# Substitutions in a minibinder against Tupanvirus nicotinamidase

The site on Tupanvirus nicotinamidase posed a problem of mixed chemistry. Aliphatic and aromatic side chains from helices, strands and loops lay among amides, hydroxyls and exposed backbone, so a binder had to cover oily surface while accommodating polar groups that would otherwise bond to water. All structures and effects on binding described here came from computation, not from experiment.

Target sequence: MDKIALLVIDMQNDFVSPNGKLFVKDADKIVIPISQLINNYNWGLVVFSQDWHPQKHVSFEIFPPHCVQNTIGADIVSALKFDNIVQTQIKKGYDYWKDSYSAFMDADRVDTGLDQILKSRGIKYIYIVGVAYDYCVYYTAVDGIALGYNVTLLKFLTKSIDPTKENKITDKLTNIGVNIIN

Starting binder, a three-helix protein of 63 residues: MTALEQFRELNARRPEGEKLTDEEVEETAEAFARFLELYEAGGDPEEAGRLLIEFFDLHDRKL

This is the structural model for those sequences.
Amino acid sequence: MDKIALLVIDMQNDFVSPNGKLFVKDADKIVIPISQLINNYNWGLVVFSQDWHPQKHVSFEIFPPHCVQNTIGADIVSALKFDNIVQTQIKKGYDYWKDSYSAFMDADRVDTGLDQILKSRGIKYIYIVGVAYDYCVYYTAVDGIALGYNVTLLKFLTKSIDPTKENKITDKLTNIGVNIIN
Amino acid sequence: MTALEQFRELNARRPEGEKLTDEEVEETAEAFARFLELYEAGGDPEEAGRLLIEFFDLHDRKL
Repeated sequence: MDKIALLVIDMQNDFVSPNGKLFVKDADKIVIPISQLINNYNWGLVVFSQDWHPQKHVSFEIFPPHCVQNTIGADIVSALKFDNIVQTQIKKGYDYWKDSYSAFMDADRVDTGLDQILKSRGIKYIYIVGVAYDYCVYYTAVDGIALGYNVTLLKFLTKSIDPTKENKITDKLTNIGVNIIN
Repeated sequence: MTALEQFRELNARRPEGEKLTDEEVEETAEAFARFLELYEAGGDPEEAGRLLIEFFDLHDRKL
């Protein structure tokens, strides 16, 4: 199982807490099952991605200010913080001129270093959980396929900003070879 | 789509050396269905966690 990584996408207080700045509906309900998945399965690597925005950021033209650097809102939810697992963190969206939805690459297609980390560990299989299905989860899955990974998305452990987009997104992901478990 | 139909479709897409047998797919689908039923009902989180791990052990046995 050292060939398998779990990618935990943007499970941060601003997205996941009901009082968060950009609360994703029902995202608080996937915290416990994700925590159990991390703690009870022997992953080769657990990757935590984080939006890590400056106080002014291009995404704030579309969304309320959220995941601002060095705030509690940008922290990974406490229930998903583990001391005794093989893990790494990928911070993204810290350049105020561009966003980085994907855990793998920014909007200019400059890599985050995640692919190099995974390849250096011989990781060939990635499982994806977290938020949002229609944004960072989607783009991470697309990039994972393009980079040659076997990608499995645990859709029951994701939540959407706009659930009406889910069928179209699921069709696109399936068509490019993503395995989706509903 | 039923859990069994889902896991049959996923298995059909696997590389030949990673394919589960029909019986293994049925076991995998049953494990997932038990997990999902408890999880959606808001049941005991520790029991849901055990069922989820059982599912993963079955699903990934060839990896």

Each trial was made on the running best and compared with it, and only improvements were carried forward.

## Glutamate 18 to lysine and leucine 52 to isoleucine

Once glutamate 18 to lysine and leucine 52 to isoleucine were introduced, the predicted interaction weakened. In a binder loop, Glu18 had hydrogen-bonded to and rested against target Tyr125, which lysine only grazed. In helix 3, isoleucine loosened the packing of Leu52 against target Leu37 and Phe156. Either loss could have been responsible.

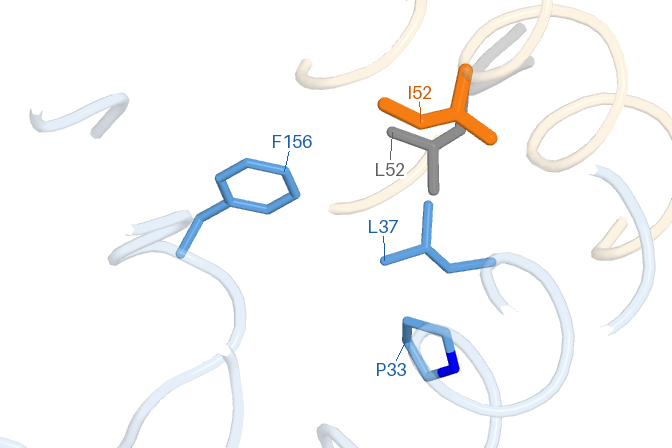
Leucine 52 to isoleucine near target Pro33, Leu37 and Phe156, with the old side chain gray, the new one orange and target residues blue. Only one of the repeated predictions is pictured each time, with dashes for its possible hydrogen bonds; the text follows the consensus of the predictions, so the two can differ.

## Phenylalanine 55 to threonine and aspartate 60 to tyrosine

Given phenylalanine 55 to threonine and aspartate 60 to tyrosine, the binder was expected to bind far worse. In helix 3, Phe55 had covered target Ile181, and Asp60 had hydrogen-bonded to target Tyr41 and Tyr127. The variant could not be placed reliably, so its contacts were unknown.

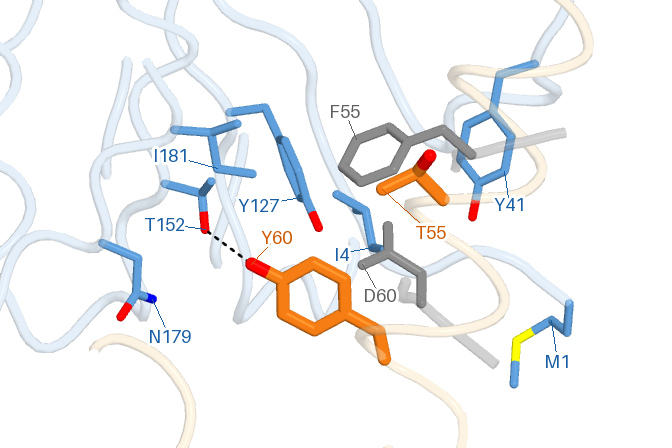
Phenylalanine 55 to threonine and aspartate 60 to tyrosine near target Tyr41, Tyr127 and Ile181.

## Leucine 36 to lysine and proline 45 to glutamate

With leucine 36 to lysine and proline 45 to glutamate, predicted binding improved, and both were carried forward. In helix 2, Leu36 had scarcely reached target Asn182, whereas lysine, which carries a hydrogen-bond donor, bonded to its backbone. In helix 3, Glu45 kept proline's backbone hydrogen bond to target Gln36 and added packing against target Ile32. The two contributions were not separated.

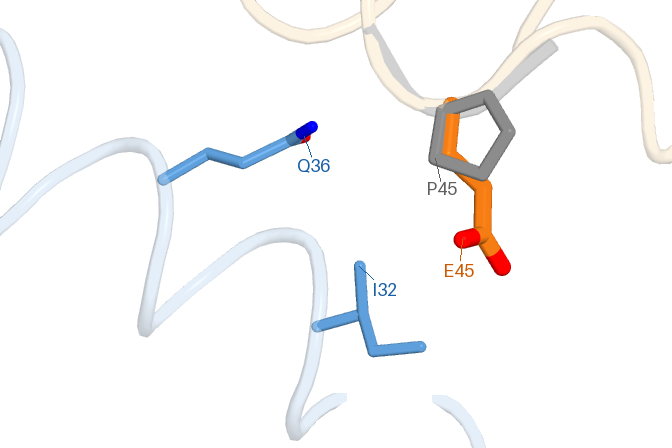
Proline 45 to glutamate near target Ile32 and Gln36.

## Arginine 13 to histidine and glycine 49 to lysine

Arginine 13 to histidine with glycine 49 to lysine appeared to impair modelled binding severely. Arg13, in helix 1, had hydrogen-bonded to the backbone of target Gly177 and Val178, while Gly49, in helix 3, had skimmed target Gln36. Histidine may have been too short or lysine too bulky, but no dependable complex emerged to distinguish these explanations.

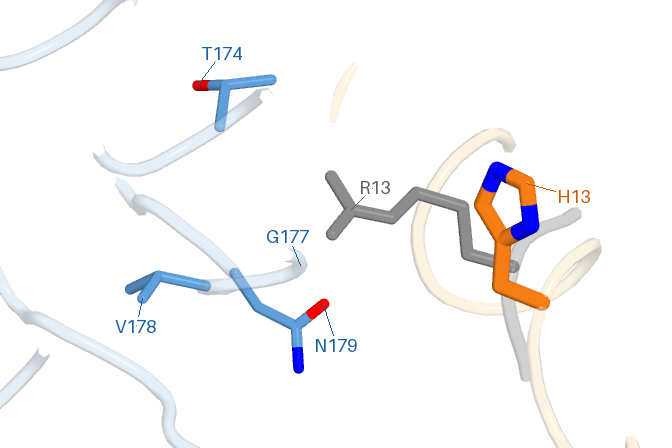
Arginine 13 to histidine near target Gly177, Val178 and Asn179.

## Glutamine 6 to leucine and phenylalanine 55 to methionine

Once glutamine 6 to leucine and phenylalanine 55 to methionine were introduced, the computed interaction weakened greatly. Gln6, in helix 1, had hydrogen-bonded to target Asn182, which a leucine side chain cannot do, and binder Phe55 had lain against target Ile181. The new arrangement was too uncertain to interpret.

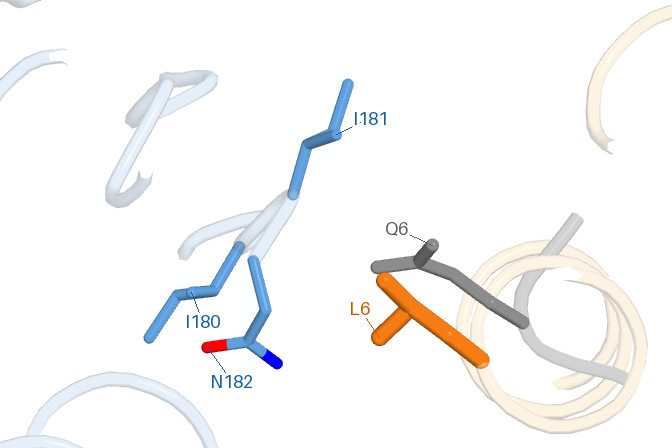
Glutamine 6 to leucine near target Ile180, Ile181 and Asn182.

## Aspartate 60 to methionine

Given aspartate 60 to methionine, the binder was predicted to bind far better, and the substitution was kept. Methionine gave up the hydrogen bond to target Tyr127 but still packed against that ring and target Ile4. A flexible, uncharged side chain plausibly suited this patch better than a carboxylate, which is costly to strip of water. Elsewhere, binder Tyr39, Leu52 and Ile53 gained contacts, while Gln6 and Glu45 lost some.

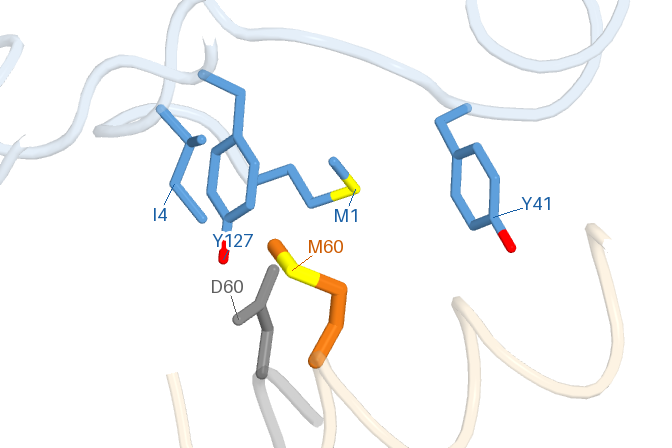
Aspartate 60 to methionine near target Met1, Ile4, Tyr41 and Tyr127.

## Tyrosine 39 to tryptophan and glutamate 45 to proline

With tyrosine 39 to tryptophan and glutamate 45 to proline, predicted binding stayed about the same. In helix 2, tryptophan lost tyrosine's hydrogen bond to the target Lys29 backbone but extended its packing from target Pro33 to Ile30, Phe156 and Leu157. Binder position 45 made only marginal contact either way. The broader coverage brought no net benefit.

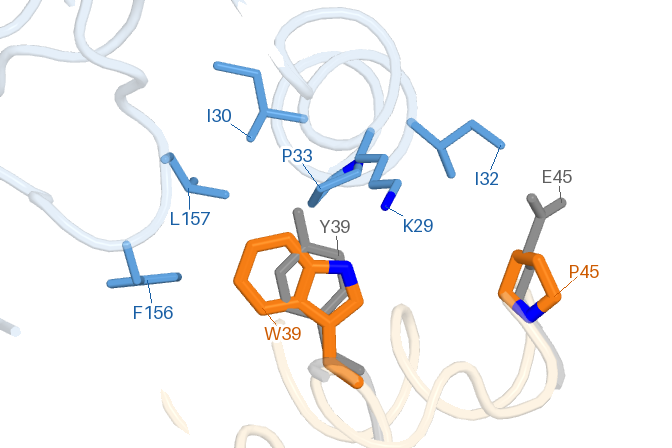
Tyrosine 39 to tryptophan and glutamate 45 to proline near target Lys29, Ile32, Pro33 and Phe156.

## Phenylalanine 7 to isoleucine and lysine 36 to arginine

Phenylalanine 7 to isoleucine with lysine 36 to arginine appeared to impair computed binding. In helix 1, isoleucine did not maintain the contact of Phe7 with target Ile181. Arginine preserved lysine's charge but not its hydrogen bond to the target Asn182 backbone.

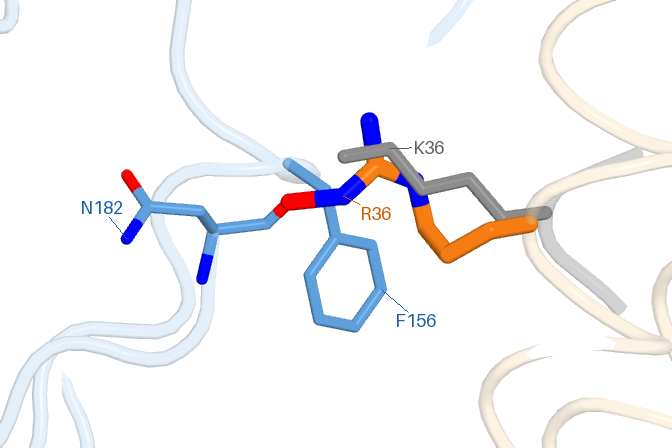
Lysine 36 to arginine near target Phe156 and Asn182.

## Glutamine 6 to methionine and phenylalanine 32 to aspartate

Once glutamine 6 to methionine and phenylalanine 32 to aspartate were introduced, the predicted interaction weakened sharply, leaving no trustworthy placement. Binder Gln6 had bonded to the target Asn182 backbone, and Phe32, in helix 2, had bridged target Phe156, Ile181 and Asn182. A small, charged side chain probably suited that largely hydrophobic surface poorly.

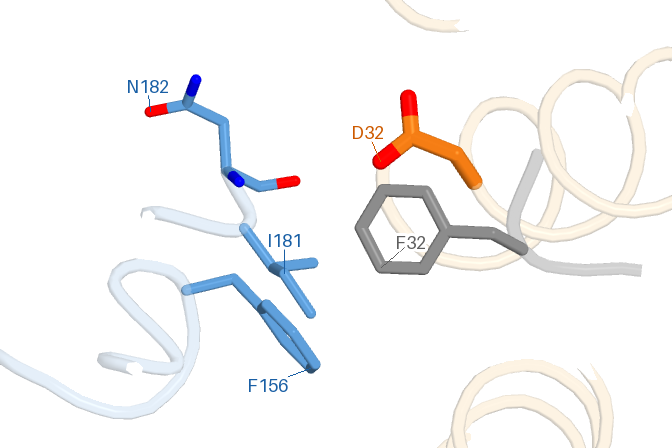
Phenylalanine 32 to aspartate near target Phe156, Ile181 and Asn182.

## Leucine 10 to isoleucine and leucine 52 to tyrosine

Given leucine 10 to isoleucine and leucine 52 to tyrosine, the binder was expected to bind far worse. In helix 1, Ile10 kept contact with target Asn179 and added Ile181. Binder Tyr52 retained target Phe156 but lost Pro33 and Leu37, and binder Tyr39 lost its hold on target Lys29 and Pro33. The larger ring may have disturbed neighbouring packing.

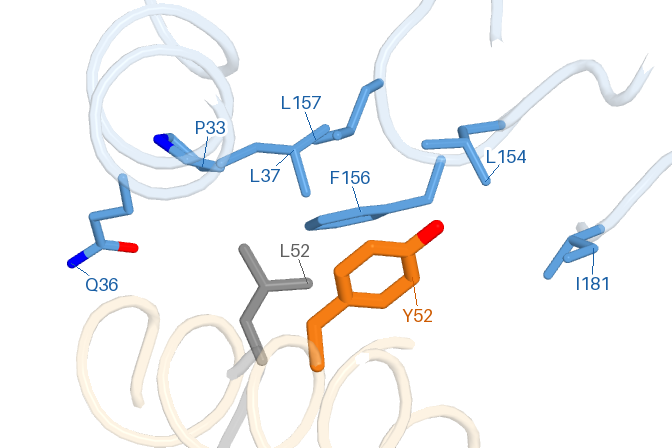
Leucine 52 to tyrosine near target Pro33, Leu37 and Phe156.

## Phenylalanine 55 to methionine

With phenylalanine 55 to methionine alone, modelled binding stayed about the same. Methionine left target Ile181 and only brushed Phe156, but new contacts from binder Gln6, Leu10 and Glu45 may have compensated. This pointed to glutamine 6 to leucine as the likelier liability in their earlier pairing, although the running best had since changed.

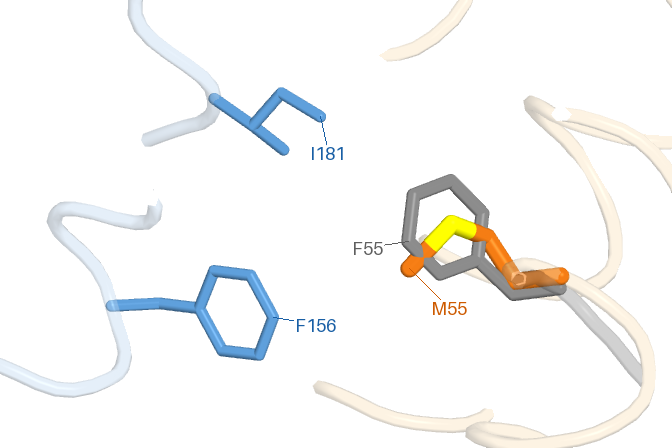
Phenylalanine 55 to methionine near target Phe156 and Ile181.

## Tyrosine 39 to methionine

Tyrosine 39 to methionine appeared to have little effect on predicted binding. The hydrogen bond to the target Lys29 backbone and the packing against target Pro33 gave way to glancing contacts, while binder Phe55 gained target Phe156. Neither lost interaction seemed essential.

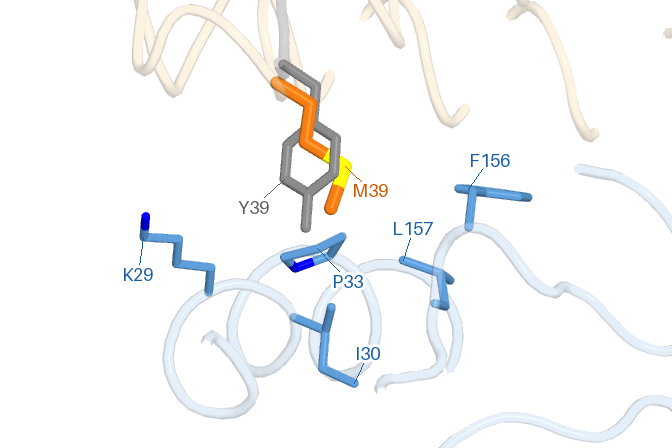
Tyrosine 39 to methionine near target Lys29, Pro33 and Phe156.

## Alanine 48 to threonine and phenylalanine 56 to methionine

Once alanine 48 to threonine and phenylalanine 56 to methionine were introduced in helix 3, the computed interaction strengthened, and both were retained. Position 48 made no lasting target contact before or after. Met56 kept phenylalanine's packing against target Leu37, Tyr41, Tyr127 and Leu154 but lost Trp43. Among other shifts, binder Tyr39 moved its hydrogen bond to the target Phe156 backbone. These contacts did not clearly explain the gain.

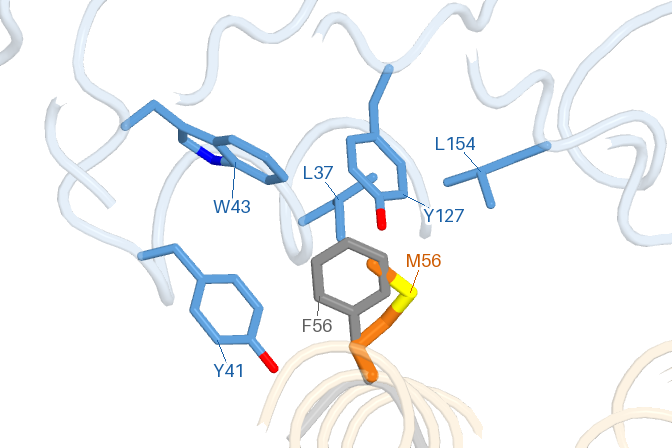
Phenylalanine 56 to methionine near target Leu37, Tyr41, Trp43, Tyr127 and Leu154.

## Phenylalanine 35 to isoleucine

Given phenylalanine 35 to isoleucine, the binder was predicted to bind worse. Both side chains reached target Phe156 from helix 2, but binder Tyr39 lost its hydrogen bond to that residue's backbone. A flat ring may have matched the target's ring better than a branched chain did.

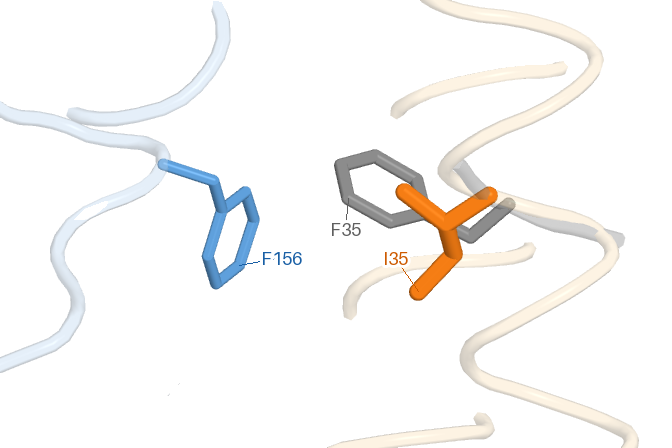
Phenylalanine 35 to isoleucine near target Phe156.

## Phenylalanine 7 to tyrosine and methionine 56 to tyrosine

With phenylalanine 7 to tyrosine and methionine 56 to tyrosine, predicted binding weakened greatly. Binder Tyr7 hardly met target Ile181, and binder Tyr56 exchanged target Leu154 for Trp43. Binder Glu45 and Asp57 also lost contacts, suggesting that a rigid, hydroxyl-bearing ring at position 56 may have displaced helix 3.

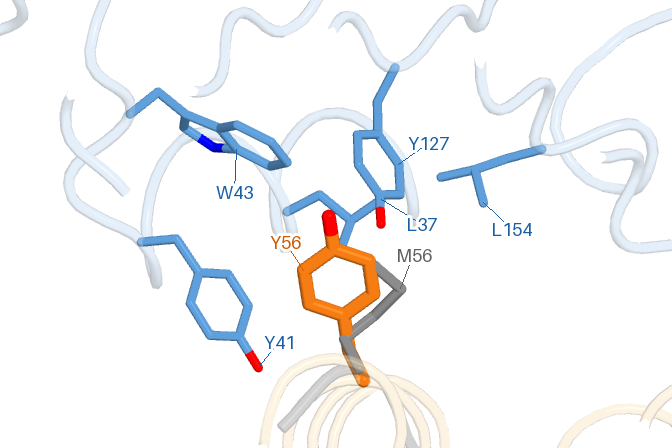
Methionine 56 to tyrosine near target Tyr41, Trp43, Tyr127 and Leu154.

## Glutamine 6 to isoleucine and isoleucine 53 to tyrosine

Glutamine 6 to isoleucine with isoleucine 53 to tyrosine appeared to impair modelled binding. Binder Ile6 lacked the hydrogen bond to the target Asn182 backbone, and Tyr53, in helix 3, kept target Tyr41 but lost Asn40. Binder Arg13 and Asp57 also lost hydrogen bonds, so no single cause stood out.

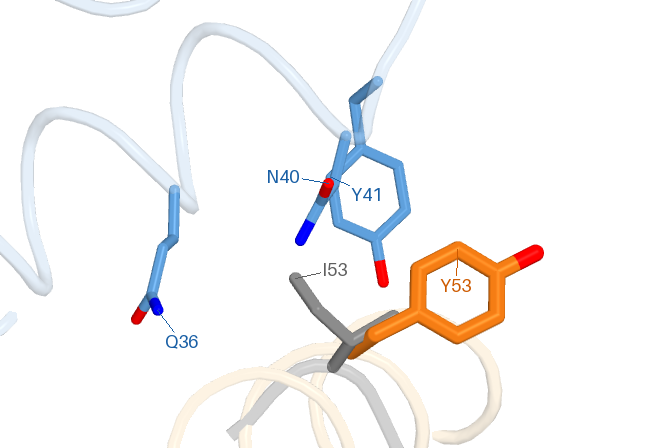
Isoleucine 53 to tyrosine near target Gln36, Asn40 and Tyr41.

## Glutamine 6 to methionine

Once glutamine 6 to methionine was introduced alone, the predicted interaction persisted essentially unaltered. Packing against target Ile181 replaced the hydrogen bond to the target Asn182 backbone. This implicated phenylalanine 32 to aspartate in their earlier joint loss, albeit in a different background.

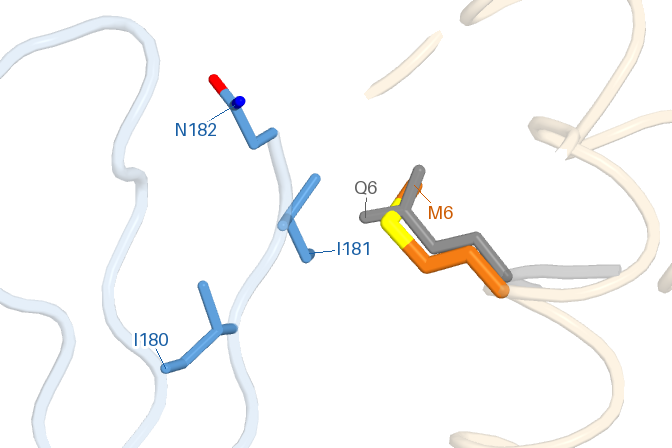
Glutamine 6 to methionine near target Ile180, Ile181 and Asn182.

## Phenylalanine 7 to threonine

Given phenylalanine 7 to threonine, the binder was expected to bind about as well. Threonine made no stable target contact, but binder Gln6 took up packing against target Ile181. The ring thus seemed dispensable, which cast suspicion on arginine 36 and tyrosine 56, the binder substitutions previously paired with changes here.

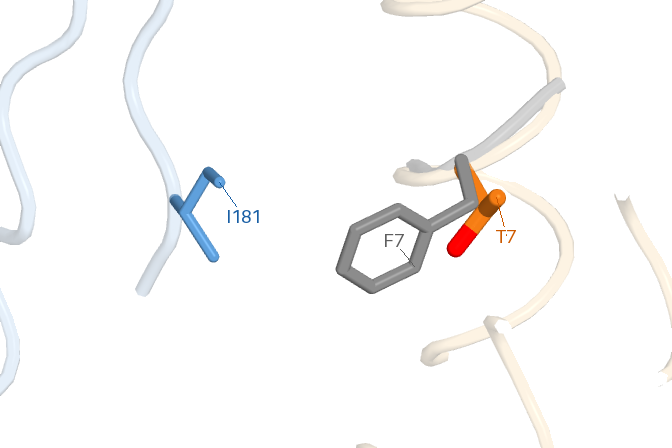
Phenylalanine 7 to threonine near target Ile181.

## The best design and what the target favored

The best design combined leucine 36 to lysine, proline 45 to glutamate, alanine 48 to threonine, phenylalanine 56 to methionine and aspartate 60 to methionine. It was predicted to bind far better than the start, through a confidently modelled interface.

Final sequence: MTALEQFRELNARRPEGEKLTDEEVEETAEAFARFKELYEAGGDEEETGRLLIEFMDLHMRKL

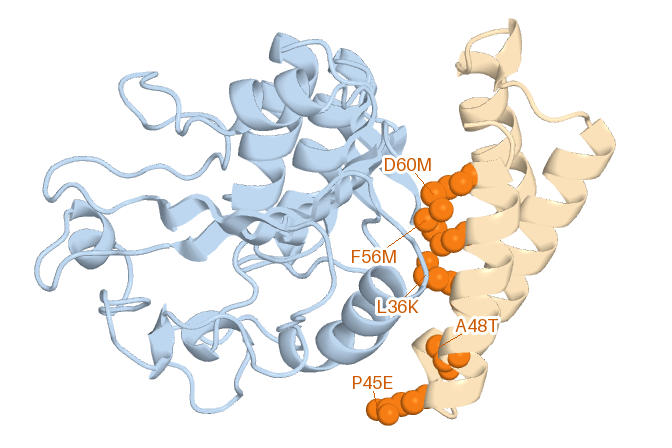
The final complex, with the target pale blue, the binder pale orange and side chains that differ from the start as orange spheres.

The predictions favored flexible, nonpolar side chains on helix 3 facing target Leu37, Tyr41 and Tyr127. Methionine at binder position 60 was the clearest case, while methionine at 56 was supported only alongside threonine at 48. Around target Phe156, they favored phenylalanine at binder position 35 and, on paired evidence, phenylalanine at 32 and leucine at 52. Paired trials also supported long hydrogen-bond donors, binder Arg13 and Lys36, reaching the target backbone.

Binder positions 7, 39 and 55 tolerated some nonaromatic replacements, and position 6 accepted glutamine or methionine. The predictions argued against aspartate at binder position 60 and isoleucine at 35 and, less certainly, against aspartate at 32, leucine or isoleucine at 6, and tyrosine at 52, 53, 56 or 60.